The surface of tRNA pseudouridine synthase A that the binder covers is a helix with a greasy face, bordered by loops that carry polar groups and a cluster of positive charge. The enzyme converts specific uridines in tRNA to pseudouridine.

Target sequence, tRNA pseudouridine synthase A: MKLALGVEYLGTHFHGWQCQKSNIRTVQQVIEQALSSVANQPVRVFCSGRTDTGVHATCQVIHFETNIKRKNKAWLFGGNVHLPSDVNFTWVKPVDDNFHARFSVITRQYNYKIHNTKIRSSIIATHSLWEPRKLDIVAMNKAGQYLTGKHNFSAFRGSLCQAKSPIKNIEFIKLTKHDDNILLDIKANAFLHHMVRNIVGTLLKVGKGEKPIEWVREVLNSKQRKQAGPTAPPQGLYFIRAFYKNI

Starting binder sequence: RTEAENERELQRLVRIFMTAKAVYGRRQEAVRRTKGQGPAWRRAQRAARRARRRKDRAGRILLRMLAYLMQ

Predicted starting complex, target first:
């Protein structure tokens, strides 16, 4: 049988999603250990989108296959007993044999959180990007609209990206502000390595008044990573959800 | 015991465990933040050990309930 699970995690103390050769702590490793304890045999998982070191998720989606008969609640609640404090399963659902957490995804959505204050908050330092300079979010929103739709996003592609095509379709980019907190909300069919963080780093140049709004269009059209802004820090980035046909 | 009573008890045990897990997580963070601070670090360690024991006890109870419900 095949099961999907929703996963929430704080990435602060993980070296990303992907399991590695050493004793390096990764989100995949702790999840596979927890599910293997429930199954009393090895369990391998696949996710909708791998996250880098320090990146968070509110609803990562995974799937795994098992021949072990357990009620859905045993996987969900039993899994949570075995997970560390910074990872939780939030839901469980049986899925068809054709479902794949990575390849069945229609769209993915991320948030990027910016705390825009003169004084850094020790309380939310690992949950957002602190920016002491006042940001022009109207300009950032206008600049972000150049990125909506289907484009070659090579200008925002990380050097380690293994994607076959730099062509992606961004459904929307929107920045909102509530008090001192700025939220970038972005949804697309898929993302290149570091793509959201590179987009944020580029938009921050506009928000700080270092570059005009039209510069973002020039960066996109250049197709050159070196023209874009620096990669934004990981602690502001949240994998919000993945969208599938039937879950 | 009825199915409804079992469900209420399961949800109660889940709440107890998830609360204890959250407390333990906060204590682990305090240990990291006080690293190298001597007495503060040692106090944080003791609080984390107590929170871990409460979490582990709640977890064992929850696992027993899950095993019972799978019969």
């Amino acid at each position: 049988m095949k099961l999907a699970l929703g996963v929430e995690y704080l990435g602060t103390h993980f070296h990303g999603w992907q399991c590695q050769k050493s004793n390096i702590r990764t989100v995949q490793q702790v999840i596979e250990q927890a599910l293997s304890s429930v199954a009393n045999q090895p369990v391998r998982v696949f996710c909708s989108g791998r996250t880098d070191t320090g990146v968070h998720a509110t609803c990562q989606v995974i799937h795994f296959e098992t021949n072990i008969k357990r009620k859905n609640k045993a996987w969900l609640f039993g899994g949570n007993v075995h997970l560390p404090s910074d990872v939780n399963f939030t839901w469980v659902k049986p899925v068809d044999d054709n479902f794949h957490a990575r390849f069945s995804v229609i769209t993915r959505q991320y948030n990027y959180k910016i705390h825009n204050t003169k004084i850094r908050s020790s309380i939310i330092a690992t949950h957002s990007l602190w920016e002491p300079r006042k940001l022009d979010i109207v300009a950032m929103n206008k600049a972000g609209q150049y990125l909506t739709g289907k484009h070659n996003f090579s200008a925002f592609r990380g050097s380690l990206c293994q994607a076959k095509s730099p062509i992606k379709n961004i459904e929307f980019i929107k920045l909102t502000k509530h008090d001192d907190n700025i939220l970038l909300d972005i949804k697309a069919n898929a993302f290149l390595h570091h793509m959201v963080r590179n987009i944020v780093g580029t938009l921050l140049k506009v928000g700080k008044g270092e570059k005009p709004i039209e510069w973002v269009r020039e960066v996109l059209n250049s197709k050159q990573r070196k023209q874009a802004g620096p990669t934004a820090p990981p602690q502001g980035l949240y994998f919000i959800r993945a969208f599938y046909k039937n879950i | 015991r009825t199915e409804a009573e079992n469900e209420r008890e399961l949800q109660r045990l889940v709440r107890i465990f998830m609360t204890a897990k959250a407390v333990y997580g906060r204590r682990q963070e305090a240990v990291r933040r006080t690293k190298g601070q001597g007495p503060a670090w040692r106090r944080a360690q003791r609080a984390a050990r107590r929170a871990r024991r409460r979490k582990d006890r709640a977890g064992r109870i929850l696992l027993r309930m899950l095993a019972y419900l799978m019969q």

The binder lays two helices on this surface. From helix 1, L10, V14 and F17 cover target F77, N80 and V81, while E7 forms a salt bridge with target K73. Further along, K21 and Q28 reach the polar loop around target S85, and E29 and R32 meet target H13. From helix 2, L62, L63 and L66 pack against target A74, F77 and V81, and L69 and M70 lie over the basic loop of target K69, R70 and K71.

Each design below alters the parent sequence, meaning the best sequence so far. None of these effects has been tested experimentally; the structures and the outcomes alike are model-based predictions.

### V14->Q with M65->F

Two mutations enter together. V14, in the middle of helix 1, packs on target F77; M65, in helix 2, has no lasting contact with the target. Once V14->Q and M65->F are in the sequence, affinity is predicted to be higher, and the pair joins the parent sequence. Q14 still packs on target F77, and F65 still makes no lasting contact. Nearby, L10 now also reaches target K73, and M70 reaches target K71. These added contacts may account for the gain, but this design cannot divide the credit between the two mutations.

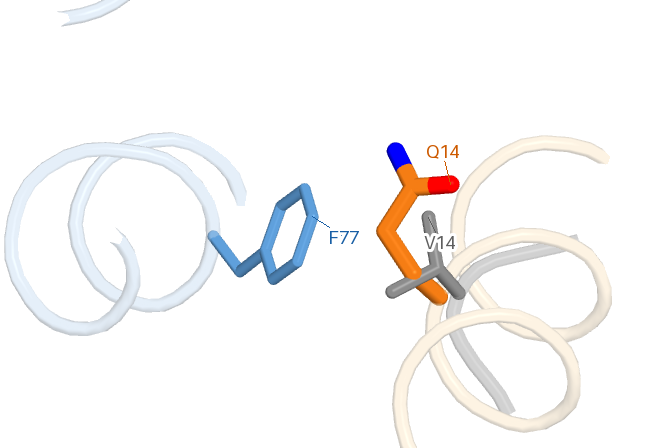
Close-up of V14->Q beside target F77, with the old side chain in gray, the new one in orange and the target in blue. Here and below, any dashes link polar atoms that lie close in one sampled model; some don't hold up in repeat predictions, and the text doesn't count them.

### K21->D

K21 sits in helix 1 over the polar loop. Its side chain hydrogen-bonds to the backbone of target N80, L83, P84 and V87 and to target N88, and it packs on S85. Should K21->D be adopted, the target is predicted to be held far more weakly, so the parent sequence keeps K21. The model finds no dependable placement for D21. A plausible reason is that aspartate is shorter and carries the opposite charge, so it cannot replace lysine in this network.

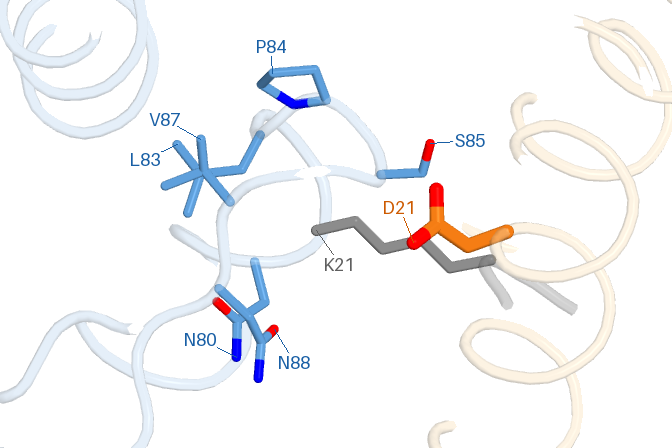
Close-up of K21->D with target N80, L83, P84, S85, V87 and N88.

### F17->Q with L66->V

This design changes both helices. F17, in helix 1, packs on target N80 and V81; L66, in helix 2, packs on target A74 and F77. Following F17->Q and L66->V, this binder is predicted to bind the target much less tightly, and neither mutation is kept. The interface is no longer modelled with confidence, so no new contacts can be read from it. Both changes reduce nonpolar bulk over a greasy surface, which probably contributes, but the design does not show which one matters more.

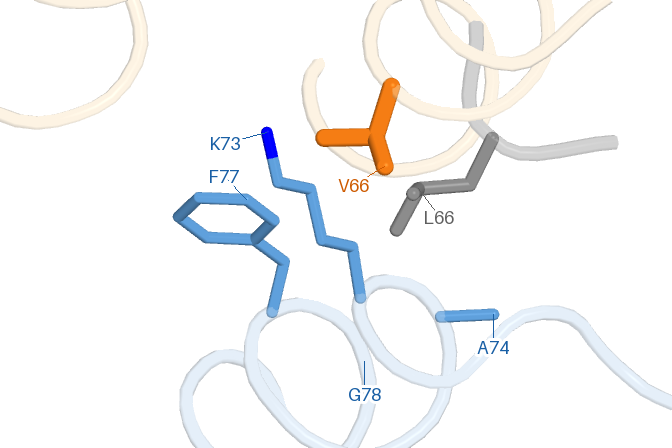
Close-up of L66->V with target K73, A74, F77 and G78.

### E7->D with R32->H

Both mutations fall in helix 1, towards opposite ends of its contact face. E7 forms a salt bridge with target K73, and R32 packs on target H13 and hydrogen-bonds to it. Judged against the running best, E7->D with R32->H is predicted to confer essentially no change in binding to the target, and the parent sequence stands. D7 retains the salt bridge, and H32 still packs on H13, though without the hydrogen bond. Conserving the acid at one site and the stacking contact at the other probably explains the near-equal result.

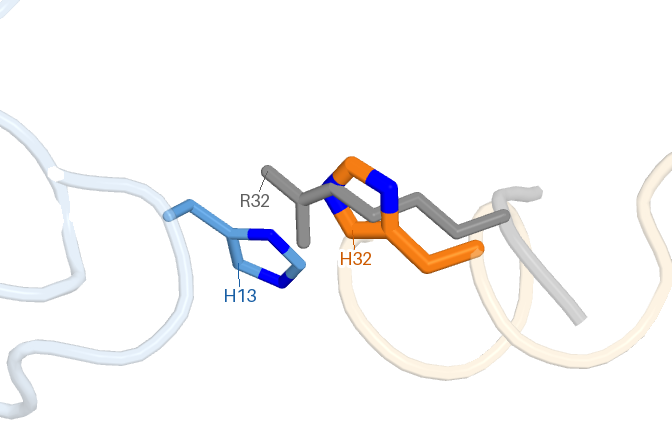
Close-up of R32->H beside target H13.

### L62->Y

L62 lies in helix 2 and packs on target V81. Once L62->Y is in the sequence, affinity is predicted to be far lower, and L62 stays. No reliable position emerges for Y62, so its contacts remain unknown. Tyrosine is larger than leucine and brings a polar hydroxyl group; the likely problem is that this part of the interface has no room for the added bulk.

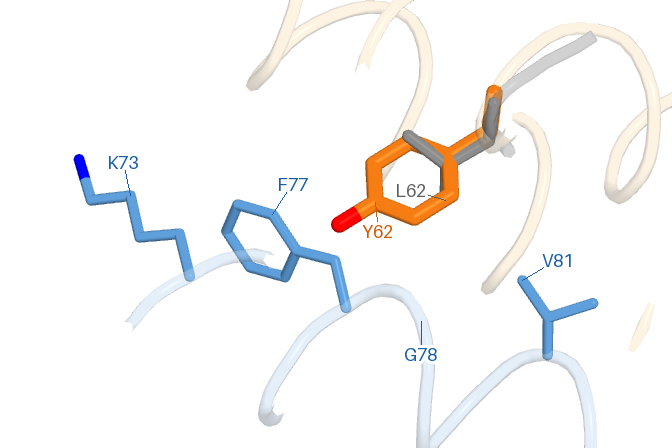
Close-up of L62->Y, laid onto the pose of the parent sequence, with target K73, F77, G78 and V81.

### Q28->E

Q28 sits in the later part of helix 1, where it hydrogen-bonds to target S85. The mutation keeps the length of the side chain but replaces a neutral amide with a negative charge. Should Q28->E be adopted, the target is predicted to be held more tightly, and E28 passes into the parent sequence. E28 makes the same hydrogen bond to S85. The listed contacts therefore do not explain the gain; the new charge may contribute, but that remains a guess.

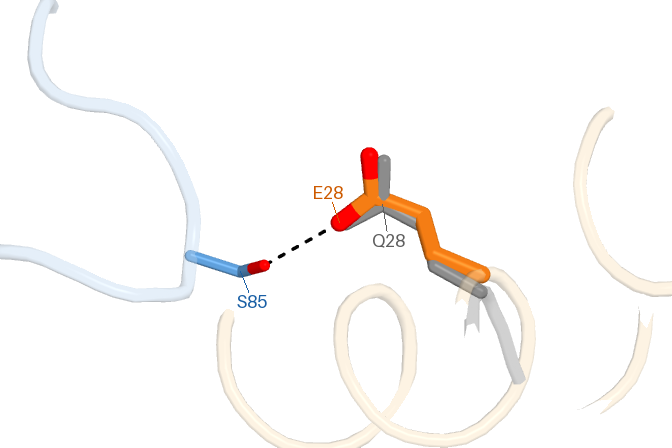
Close-up of Q28->E beside target S85.

### Q14->V

This mutation restores the original valine at position 14 while F65 and E28 remain. In the parent sequence, Q14 packs on target F77. Following Q14->V, this binder is predicted to bind the target less tightly, so Q14 is retained. V14 also packs on F77, but L10 loses its contact with target K73. The comparison isolates position 14 and favors glutamine there, possibly because it helps to maintain the neighboring contact of L10. The separate effect of F65 is still unknown.

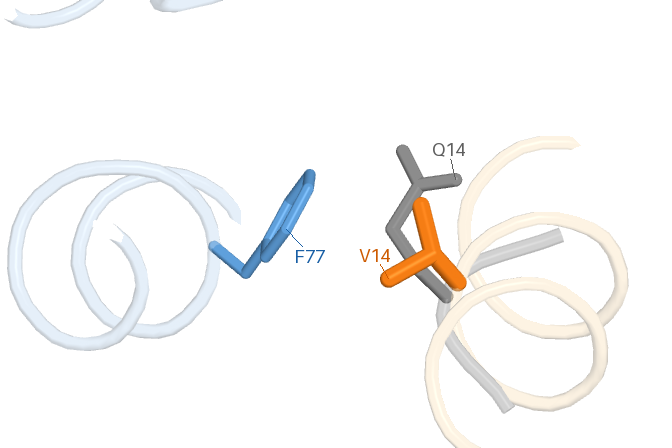
Close-up of Q14->V beside target F77.

### G25->K

G25 lies in helix 1 between K21 and E28, and makes only marginal contact with target S85. Lysine adds a long, charged side chain at this close approach. Judged against the running best, G25->K is predicted to confer greatly diminished binding to the target, and the glycine stays. K25 actually packs on S85, so the contacts alone do not explain the loss. Crowding by the larger side chain is one possibility.

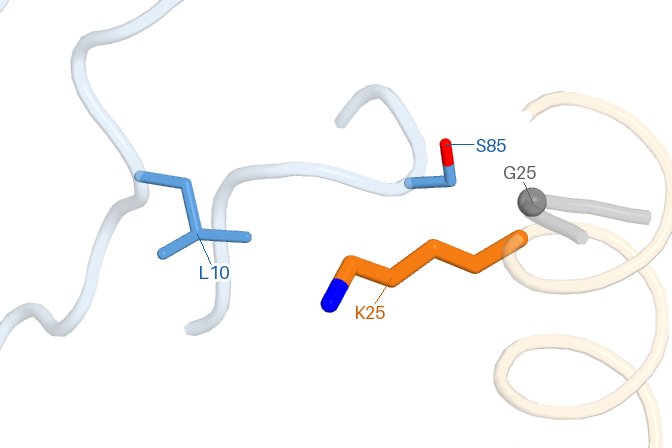
Close-up of G25->K with target L10 and S85.

### L10->Q

The binder's L10 sits near the start of helix 1 and packs on target K73 and F77. Glutamine is of similar size but polar. Once L10->Q is in the sequence, affinity is predicted to be far lower, and L10 remains. The modelled complex loses its certainty, leaving the contacts of Q10 undefined. The likely cause is that a polar amide is a poor substitute for a nonpolar side chain against the aromatic ring of F77.

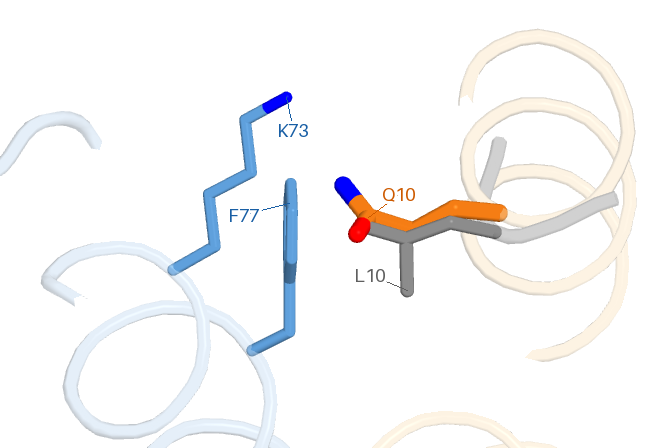
Close-up of L10->Q with target K73 and F77.

### L10->I

The same position now receives isoleucine, which is as greasy as leucine but branches closer to the backbone. The parent L10 packs on target K73 and F77. Should L10->I be adopted, the target is predicted to be held far more weakly, and the parent sequence is unchanged. I10 keeps its packing on F77 but no longer touches K73. Shape therefore seems to matter here as well as polarity, although one lost contact may not account for so large an effect.

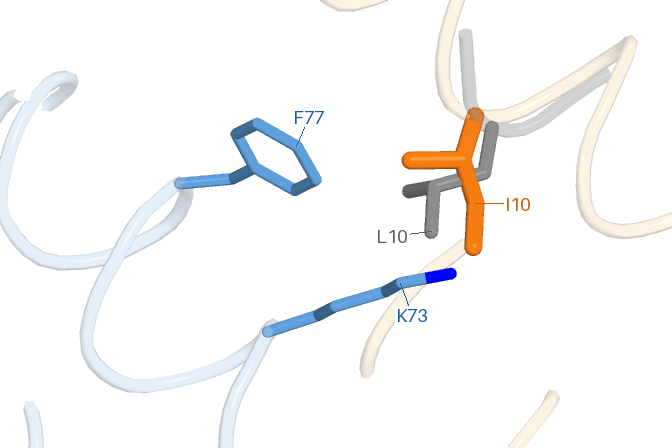
Close-up of L10->I with target K73 and F77.

### G59->S

G59 lies in helix 2, just ahead of L62, and only grazes target V81. Serine adds a small polar side chain. Following G59->S, this binder is predicted to bind the target much less tightly, so G59 is kept. S59 has no trustworthy modelled position. Since glycine has no side chain, the likely difficulty is that the helix approaches the target too closely here to admit even a small one.

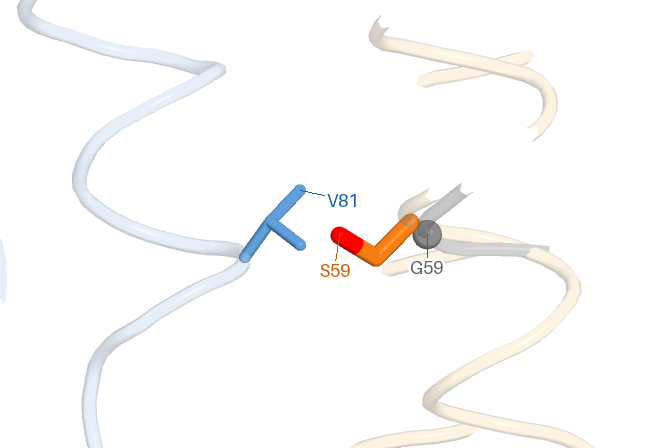
Close-up of G59->S, laid onto the pose of the parent sequence, with target V81.

### M70->E

M70 is near the end of helix 2 and packs on target R70 and K71, in the basic loop. Glutamate exchanges a nonpolar side chain for a negatively charged one. Judged against the running best, M70->E is predicted to confer improved binding to the target, and E70 enters the parent sequence. E70 keeps both packing contacts and adds a hydrogen bond to the backbone of K71. The new bond, together with the attraction between an acid and a basic loop, probably explains the gain.

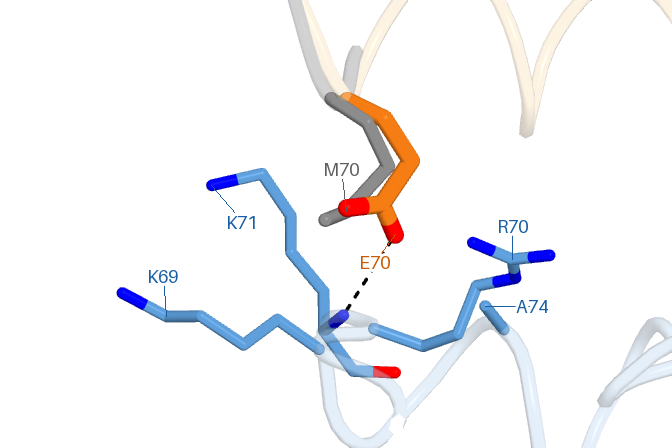
Close-up of M70->E with target K69, R70, K71 and A74.

### L62->V

Position 62, in helix 2, is tested again, this time with a smaller nonpolar residue. L62 packs on target V81. Once L62->V is in the sequence, affinity is predicted to be about the same, and the parent sequence retains leucine. V62 also packs on V81. Preserving this greasy contact without adding bulk seems to be enough.

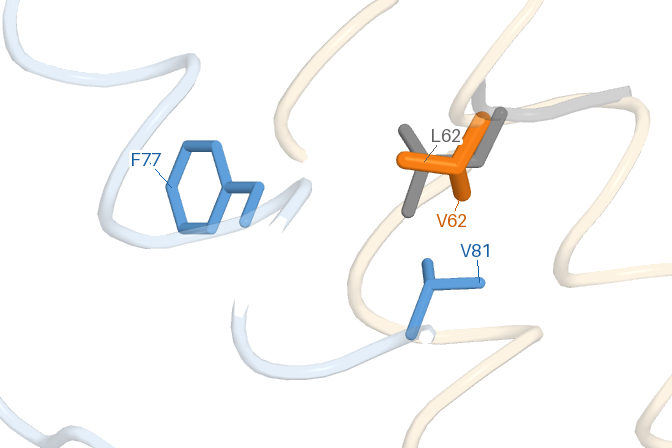
Close-up of L62->V with target F77 and V81.

### L10->M with K21->E

Two helix 1 positions change at once. L10 packs on target K73 and F77, while K21 binds the backbone of target N80, L83, P84 and V87, hydrogen-bonds to N88 and packs on S85. Should L10->M and K21->E be adopted, the target is predicted to be held far more weakly, and neither is carried forward. Neither new side chain is placed with confidence. The reversed charge at position 21 is a likely contributor, given the result for K21->D, but the effect of L10->M cannot be separated.

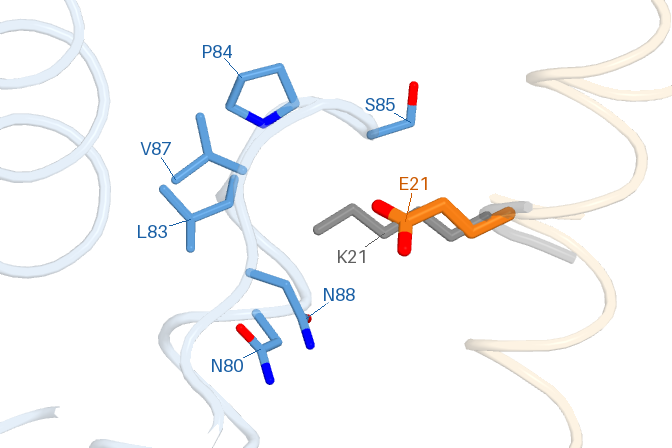
Close-up of K21->E with target N80, L83, P84, S85, V87 and N88.

### R32->V

R32, in the later part of helix 1, packs on target H13 in the parent sequence. Valine is shorter and uncharged. Following R32->V, this binder is predicted to bind the target less tightly, so R32 stays. V32 makes no lasting contact with the target. The loss of the H13 contact is the probable reason, since valine is too short to replace arginine's reach.

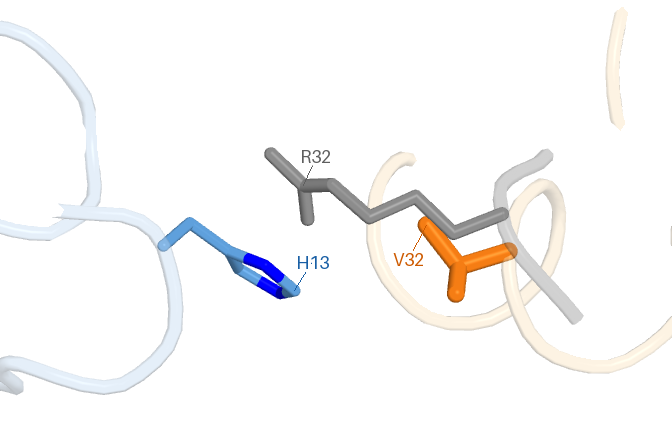
Close-up of R32->V beside target H13.

### G59->N

The second mutation at G59, which grazes target V81 from helix 2, introduces asparagine, larger than serine and also polar. Judged against the running best, G59->N is predicted to confer greatly diminished binding to the target, and glycine is retained. N59 cannot be placed reliably. As with serine, the added side chain probably does not fit at this close approach.

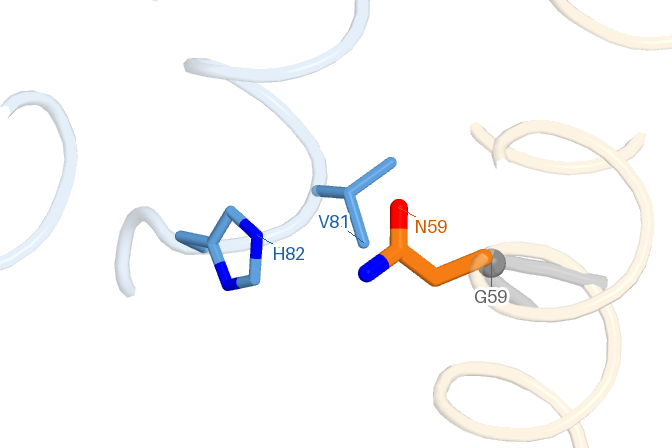
Close-up of G59->N, laid onto the pose of the parent sequence, with target V81 and H82.

### The final design and what the target wants

The best design overall combines V14->Q, M65->F, Q28->E and M70->E, and is predicted to bind far more tightly than the starting sequence.

Final binder sequence: RTEAENERELQRLQRIFMTAKAVYGRREEAVRRTKGQGPAWRRAQRAARRARRRKDRAGRILLRFLAYLEQ

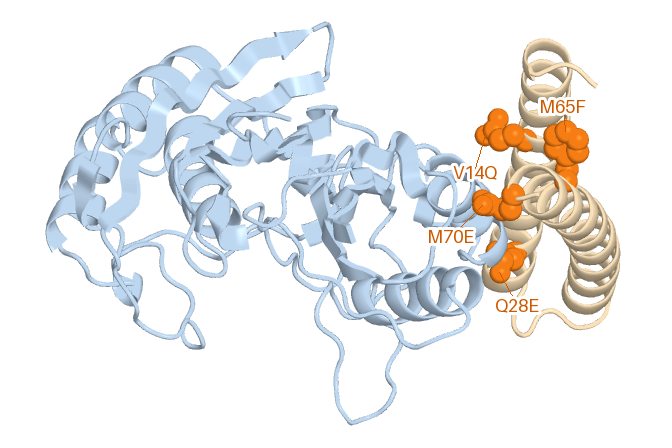
The whole final complex, with the target in pale blue, the binder in pale orange and the side chains that differ from the start as orange spheres.

The predictions favor a nonpolar core over target F77 and V81. Leucine is the best residue tried at position 10, where both glutamine and isoleucine are much poorer. Position 62 accepts leucine or valine but not tyrosine. F17 and L66 are best left as they are, though they were changed only together. Glutamine is preferred to valine at position 14, even beside an aromatic ring.

Around this core, the target favors matched polar groups. K21 appears central to the loop from N80 to N88, and acids there should be avoided. Glutamate is favored at position 28, near S85, and at position 70, beside the basic loop. An acid at position 7 suits K73, and position 32 needs a side chain that can reach H13; arginine serves, and histidine seems tolerable, although it was tested only alongside E7->D. Finally, G25 and G59 should remain glycine, since every side chain tried at either position is predicted to weaken binding greatly. The contribution of F65 remains unresolved.